Fitting a minibinder to thioredoxin

A tryptophan sits on the surface of thioredoxin, right beside the cysteines this small protein uses to reduce disulfides. Its broad ring marks one side of the site addressed here by a 76-residue helical minibinder. Every structure and outcome below is a computed prediction, not a measurement.

Target sequence: MSKQIINATKENFETILNETEGLVLVDFWAEWCGPCKIIAPILEQAAEEGKVQVVKVDVDTEQEIAAKFGIRGIPTLMLFKKGIKVGTKIGALSKSNLDDFISENS

Starting binder: DYFSEEYIEYIIEKLKYELQELIKDGEIKDEDERDEIVLEKLKELKKKGFSEKTLRRIRYMLNYYYEEFIEYLEQQ

Structure prediction before any mutation:
């Protein structure tokens, strides 16, 4: 079952992490980030497959979230399970690399 | 910030290649040394009038390109 991509803010981010059943894939991104745009369709595909809940955090508008998680480069992907971070990957990924990232940390 | 998008991208590209050369020369061996060099470059750019928003953008992209280049070297 496909899942809608959520654009998180400081107001709902923790709730999303704590109340989502299953895996949450967080994408830290920005509008000016070319590599972020390259992975956007890959994230849409992952959301359509329904294996993870995709959550996007814009580092320009949500600087406090980015700081809390020590985000240094973007795009950065983080995988959460039951509210706990289980993996981090910096950089643009192929769909195959994303699938591996998800399966290895599931 | 009064710098054009085109100029900002040129600066990022220039600094990306400078970072890559430092890595190849053995002058950046880990993320701590990367952070020191990036901070030094950002201080220089701040003196030239780049806004804090643009400096954050440059920092994020340089850190991304560092990881990209390290991955490239691992595949050699």
């Amino acid at each position: 079952m496909s899942k809608q991509i959520i654009n998180a803010t400081k107001e709902n981010f923790e709730t999303i992490l704590n109340e989502t059943e299953g895996l949450v894939l967080v994408d830290f991104w920005a509008e000016w980030c070319g590599p972020c745009k390259i992975i956007a369709p890959i994230l849409e595909q992952a959301a359509e497959e329904g294996k993870v809940q995709v959550v996007k955090v814009d580092v320009d508008t949500e600087q406090e979230i980015a700081a809390k998680f020590g985000i240094r480069g973007i795009p950065t992907l983080m995988l959460f399970k039951k509210g706990i971070k289980v993996g981090t990957k910096i950089g643009a990924l192929s769909k195959s690399n994303l699938d591996d990232f998800i399966s290895e940390n599931s | 910030d009064y710098f054009s998008e085109e100029y900002i991208e040129y600066i990022i590209e220039k600094l990306k290649y400078e970072l890559q050369e430092l890595i190849k020369d053995g002058e950046i061996k880990d993320e701590d040394e990367r952070d020191e060099i990036v901070l030094e470059k950002l201080k220089e750019l701040k003196k030239k009038g780049f806004s804090e928003k643009t400096l954050r953008r440059i920092r994020y992209m340089l850190n991304y390109y560092y990881e990209e280049f390290i991955e490239y070297l691992e595949q050699q």

The binder lays its third helix across the site. Its Tyr60 nestles among the target's Trp32, Val59 and the loop from Ile71 to Ile74, while its Arg57 and Met61 also lean on Trp32. From the second helix, binder Glu31 and Asp35 form salt bridges with target Arg72. Each mutant is made from, and compared with, the working design, meaning the best so far. Mutations always refer to the binder.

What consequence does R34K/N63L have for binding?

Prediction: Binding becomes much weaker, and no reliable pose emerges. Binder Asn63 hydrogen bonds to the backbone of target Arg72, which a leucine side chain cannot do, while lysine at 34 keeps a positive charge near that arginine. Position 63 is the likelier culprit, but the mutations are not separated.

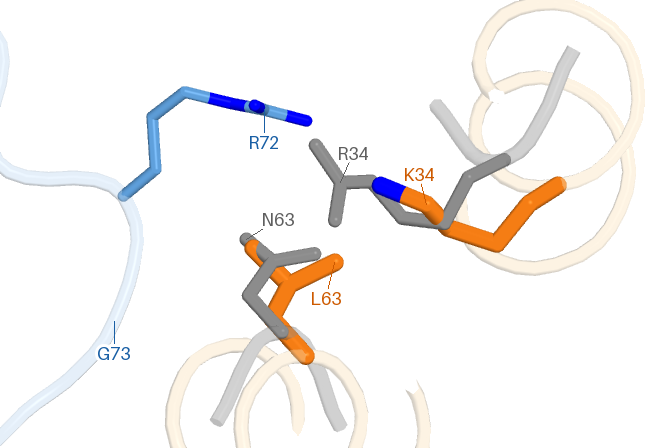
N63L and R34K beside target Arg72 and Gly73, with old side chains in gray, new ones in orange and target residues in blue. Throughout, dashed lines are the polar contacts of just the one model drawn; the description keeps to bonds found in a majority of the models.

Does E31Y/R56I/R57S/Y60F damage binding?

Prediction: It does, severely, and the binder cannot be placed with confidence. The mutant removes the charges that pair binder Glu31 with target Arg72 and binder Arg56 with target Asp60. It also trims the side chains at 57 and 60, both resting on target Trp32, so the blame may be shared.

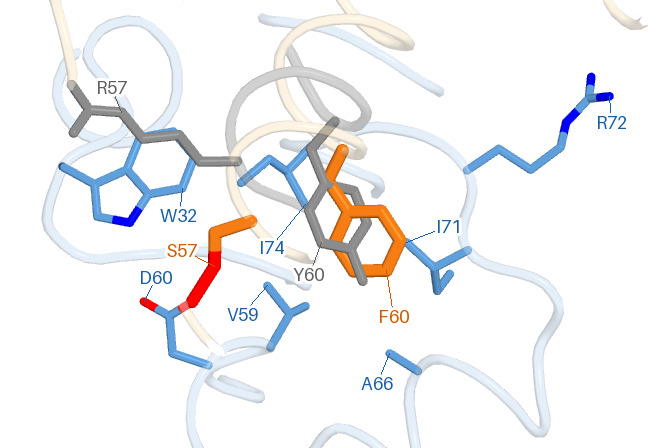
Y60F and R57S with target Trp32, Val59, Ile71 and Ile74.

What does R59H/Y60Q do to affinity?

Prediction: It lowers it sharply, leaving no dependable complex. Binder Arg59 only grazes the target, whereas Tyr60 fills the middle of the site. Trading that aromatic ring for a flexible, polar glutamine is probably the larger loss.

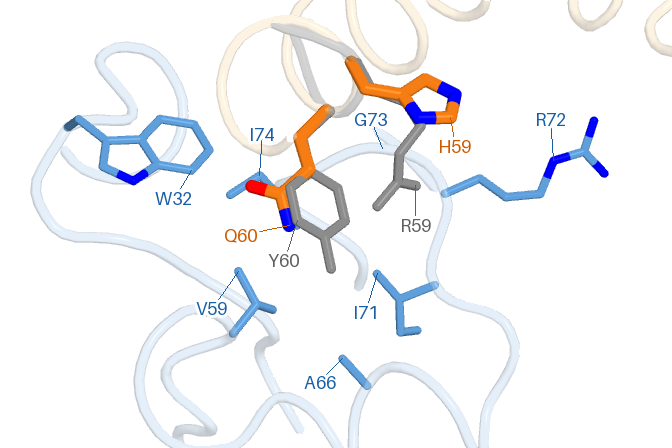
Y60Q and R59H overlaid on the working design's pose, near target Trp32, Ile71 and Arg72.

If R57S/R59H/Y60L/E67K were made, would binding suffer?

Prediction: Yes, badly, and the pose becomes uncertain. Leucine keeps position 60 hydrophobic but lacks a ring's flat face. The mutant also alters binder Arg57 on target Trp32 and binder Glu67 on target Ile90, so leucine cannot be judged alone.

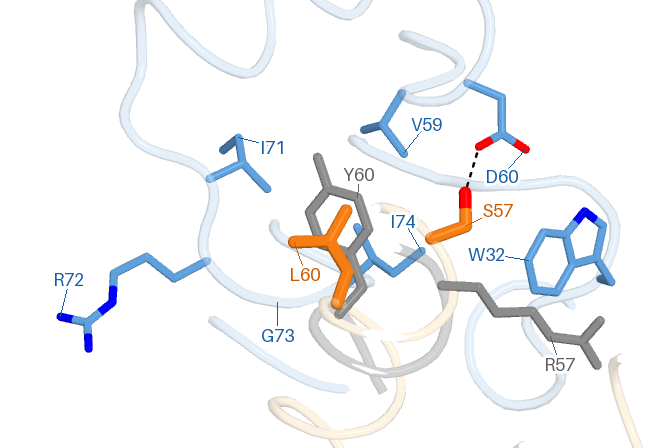
Y60L and R57S among target Trp32, Val59, Ile71 and Ile74.

True or false: would R34F/R57K cost the binder some of its binding?

Prediction: False; binding stays about the same. Binder Lys57 rests on target Trp32 as arginine did, suggesting that either long, positive side chain suits the ring. Phenylalanine at 34 removes a like charge near target Arg72 but hardly touches it. With no clear gain, the starting binder remains the working design.

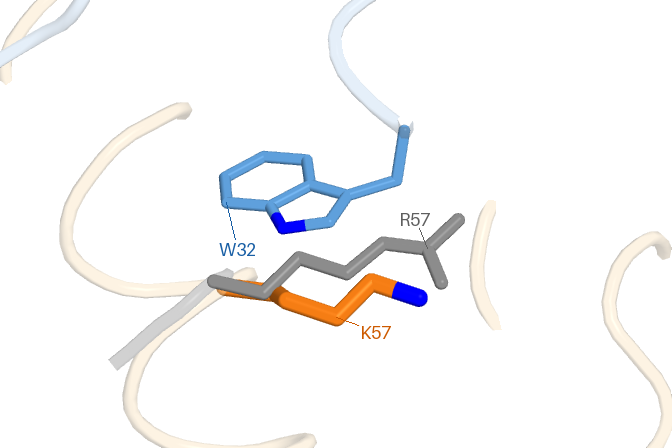
R57K beside target Trp32.

Does N63Q/Y64L raise, lower or preserve binding?

Prediction: It lowers it greatly, with no trustworthy pose. Binder Tyr64 spreads over target Pro35, Ile74, Pro75 and Gly91, a patch leucine may be too small to cover. Glutamine keeps the amide at binder position 63, but its extra length may fit poorly against target Arg72.

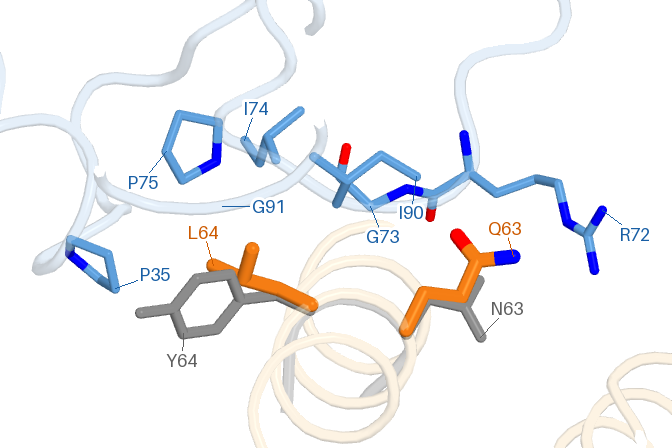
Y64L and N63Q overlaid on the working design's pose, with target Pro35, Arg72, Pro75 and Gly91.

What happens to binding with R56Y/R57V?

Prediction: It becomes far weaker, and the binder finds no settled position. Tyrosine cannot replace the salt bridge from binder Arg56 to target Asp60, and valine has much less reach toward target Trp32 than arginine. Either loss could matter.

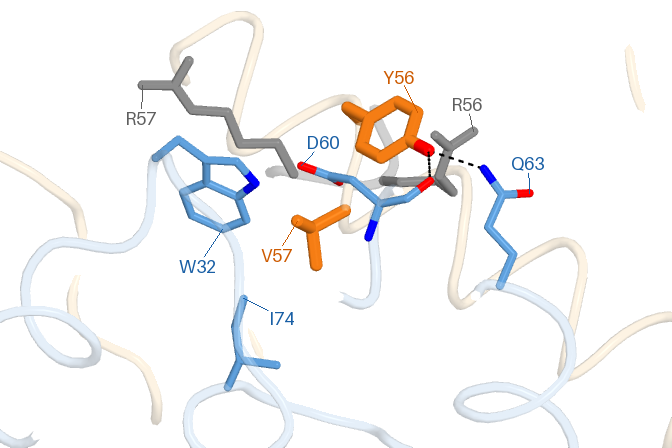
R56Y and R57V near target Trp32, Asp60 and Gln63.

Is E31R/R57D harmful to binding?

Prediction: It is; binding suffers heavily and the docking is unreliable. Both mutations reverse a charge. Position 31 goes from attracting target Arg72 to potentially repelling it, and a short, negative aspartate at 57 is probably a poor partner for the electron-rich ring of target Trp32.

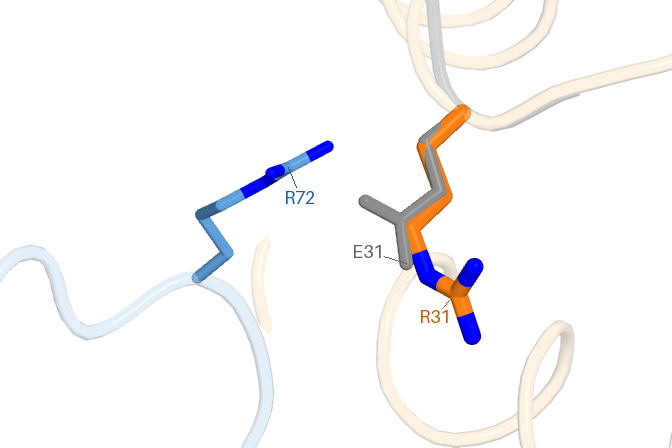
E31R overlaid on the working design's pose, beside target Arg72.

How does D35L/K53E/Y60F/M61L affect affinity?

Prediction: It lowers it steeply, and no convincing complex forms. The salt bridge from binder Asp35 to target Arg72 is no longer possible, and position 53 turns negative near target Asp60. Even the conservative changes at binder positions 60 and 61 may disturb the fit around target Trp32.

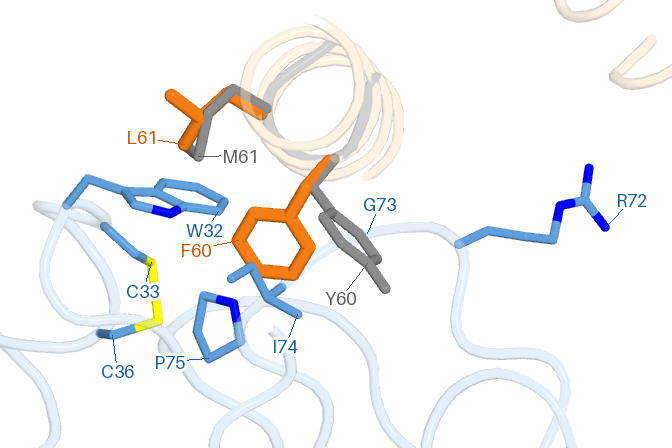
Y60F and M61L overlaid on the working design's pose, with target Trp32, Cys33, Cys36 and Ile74.

Would binding suffer under R56M/Y60F/Y64I/E67T?

Prediction: Yes, greatly, with the pose left in doubt. These mutations run along the third helix's contact face, removing the charge that meets target Asp60, a tyrosine hydroxyl and the ring that covers target Pro35, and shortening the side chain on target Ile90. No single cause can be picked out.

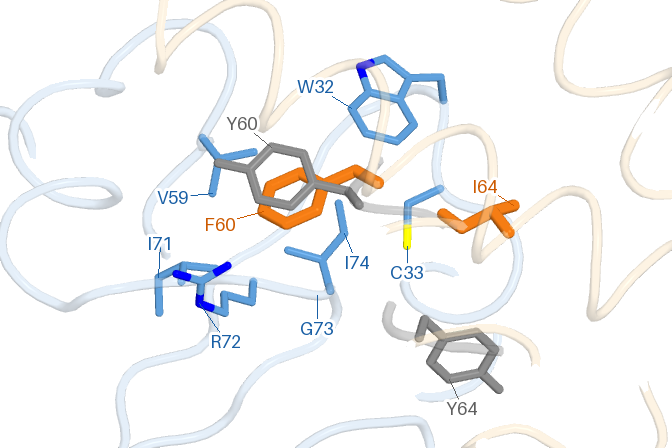
Y60F and Y64I with target Trp32, Val59 and the Ile71 to Ile74 loop.

Is it true that R57S/N63E would cost the binder some binding?

Prediction: True, much of it is lost, along with any clear placement. Serine at 57 offers target Trp32 little surface. Glutamate at 63 might seem a match for target Arg72, but the asparagine it replaces bonds to that residue's backbone, where a longer, charged group may not fit.

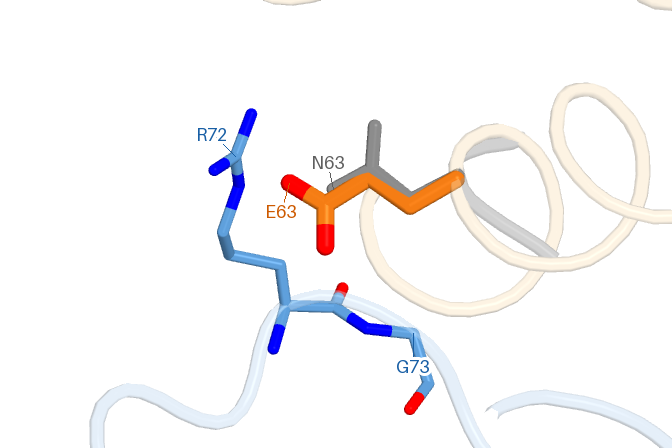
N63E overlaid on the working design's pose, near target Arg72 and Gly73.

Is binding raised, lowered or preserved by L39D/E52D/R59M/E71K?

Prediction: It is raised by a wide margin, and this mutant becomes the working design. Binder position 39, previously out of contact, now forms a salt bridge to target Arg72. Binder Met59 lies against the same arginine, replacing a positive side chain that only brushed it. Binder Lys71 just reaches target Ile90, Gly91 and Ala92, while position 52 stays out of contact.

Elsewhere, binder Asp35 now presses against target Arg72 and binder Arg56 hydrogen bonds to target Gln63, while binder Glu31 and Arg56 lose their salt bridges. Better surroundings for Arg72 plausibly explain the gain, though no one mutation can claim it.

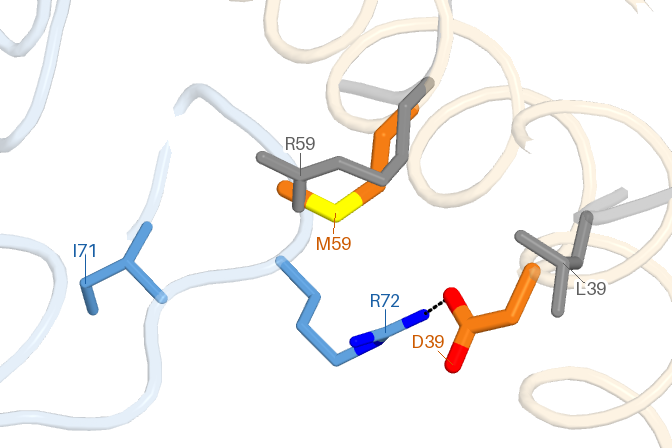
R59M and L39D beside target Ile71 and Arg72.

What does T54N/N63G mean for binding?

Prediction: Binding becomes stronger, and both mutations join the working design. Position 54 makes no lasting target contact before or after. Glycine at 63 gives up the hydrogen bond to target Arg72 and only skims that residue and Gly73, while binder Tyr64 loses contact with target Pro75. These contacts do not explain the gain. Space at 63 may be tight, which would fit the poor results of mutants carrying leucine, glutamine or glutamate there.

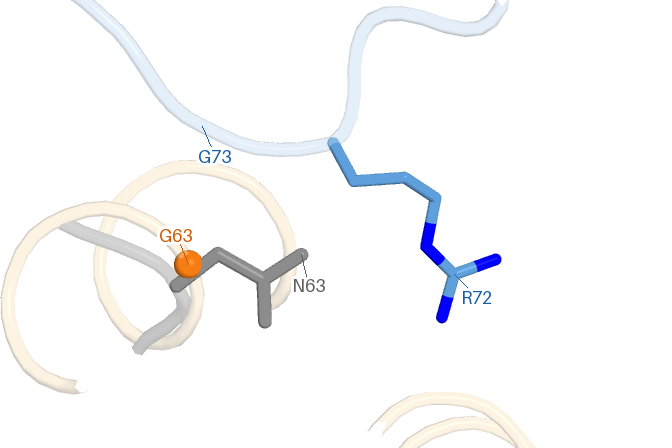
N63G next to target Arg72 and Gly73.

Does V38A/M59L hurt binding?

Prediction: It does; binding weakens. Binder position 38 has only a glancing contact with target Arg72 either way, but leucine at 59 loses methionine's close fit against it. An unbranched, flexible chain may follow the arginine better. Binder Arg56 regains its salt bridge to target Asp60 without making up the difference.

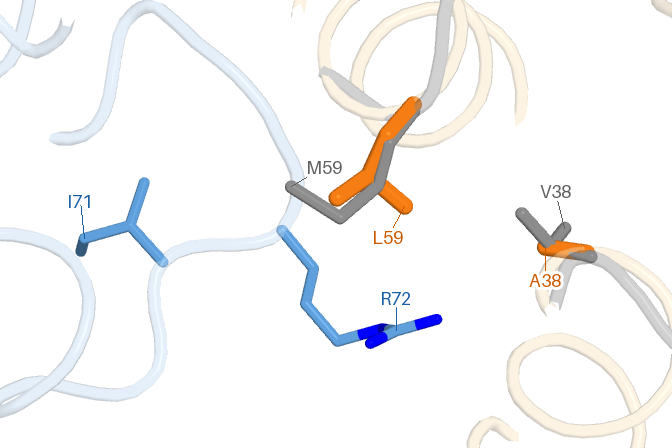
M59L and V38A near target Ile71 and Arg72.

What does R34W/M59W/E67F/K71Y do to affinity?

Prediction: It lowers it, despite added packing. Binder Trp59 lies against target Ile71 and Arg72, and binder Phe67 against target Arg72 and Ile90, while Trp34 scarcely reaches the target. However, binder Asp39 loses its salt bridge, and tyrosine at 71 drops the hydrogen bond that the working design's lysine makes to the backbone of target Ile90. Binder Arg56 also trades its hydrogen bond with target Gln63 for a salt bridge with Asp60. Aromatic bulk seems a poor exchange for the lost polar contacts.

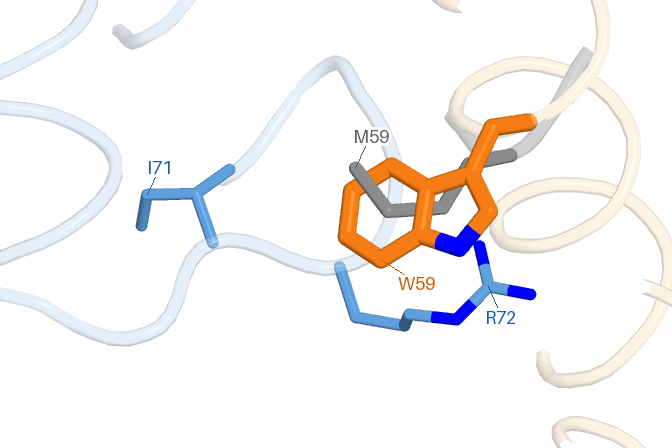
M59W beside target Ile71 and Arg72.

If D39S/R56E/Y60F/Y64H were made, would binding suffer?

Prediction: Yes, severely, and no credible pose remains. Serine at 39 cannot form a salt bridge with target Arg72, and glutamate at 56 brings negative charge toward target Asp60. Both interface tyrosines change too, so the damage may have several sources.

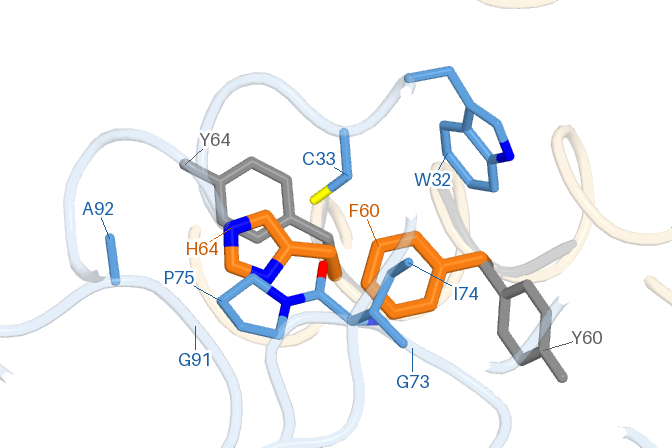
Y60F and Y64H overlaid on the working design's pose, with target Trp32, Ile74, Pro75 and Gly91.

True or false: would R34I/R56K give up some binding?

Prediction: True, a great deal. Isoleucine at 34 removes the like charge near target Arg72 and makes no lasting contact. Binder Lys56 still hydrogen bonds to target Gln63 but no longer lies against it. Binder Tyr60 gains a backbone hydrogen bond to target Ile74 and binder Tyr64 regains target Pro75, yet binder Glu67 and Lys71 both let go of target Ile90. This suggests a shifted helix, which either mutation could cause.

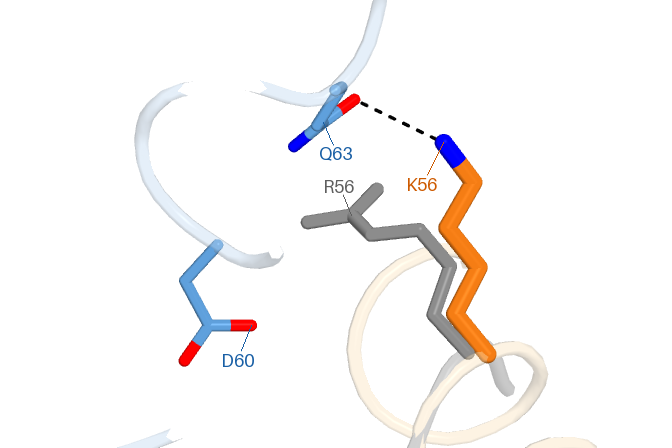
R56K near target Asp60 and Gln63.

Does Y2I/E5D/E6K/K24E raise, lower or preserve binding?

Prediction: It lowers it drastically, and the binder's placement becomes unclear. These positions lie in the binder's opening loop and first helix, and none has a steady hold on the target, so interface contacts offer no explanation. An effect on the binder's own fold is possible.

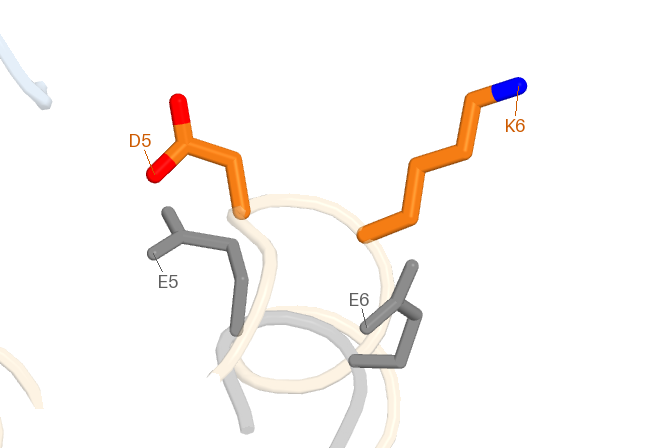
E5D and E6K on the binder, with no target residue close enough to show.

The best design overall carries L39D/E52D/T54N/R59M/N63G/E71K. It is predicted to bind far better than the starting binder, with a confidently modelled interface.

Final binder: DYFSEEYIEYIIEKLKYELQELIKDGEIKDEDERDEIVDEKLKELKKKGFSDKNLRRIMYMLGYYYEEFIKYLEQQ

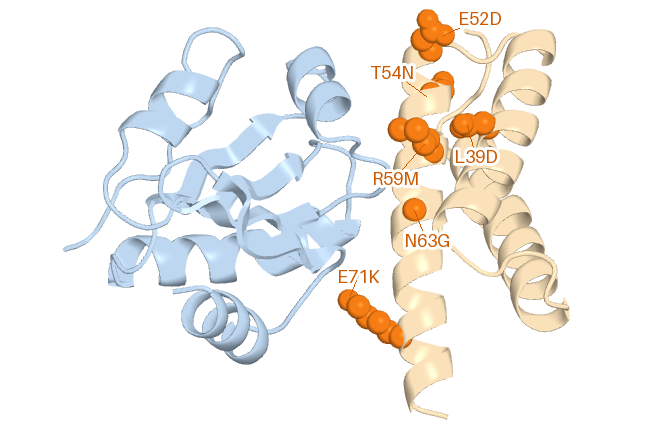
The whole final complex, with the target in pale blue, the binder in pale orange and side chains that differ from the start as orange spheres.

What does thioredoxin want from a binder? The predictions favor an aromatic center: binder Tyr60 between target Trp32 and the Ile71 to Ile74 loop, with binder Tyr64 over target Pro35 and Gly91. Every mutant that alters either tyrosine fares far worse, although each carries other mutations too. Target Trp32 is also flanked by binder Met61 and a long, positive side chain at 57, where arginine or lysine appears to serve.

Around target Arg72, the predictions favor acidic partners at binder positions 35 and 39, a flexible methionine at 59, and glycine at 63, where the helix passes the target's backbone. At the edges, they favor binder Arg56 against target Gln63, and binder Glu67 and Lys71 at target Ile90.

The changes to avoid, on these predictions, are shrinking the central aromatics, shortening position 57, replacing Arg56, enlarging position 63 and trading polar contacts for sheer bulk. These lessons come from combined mutations, so each is an inference, and even positions away from the interface cannot be assumed free to change.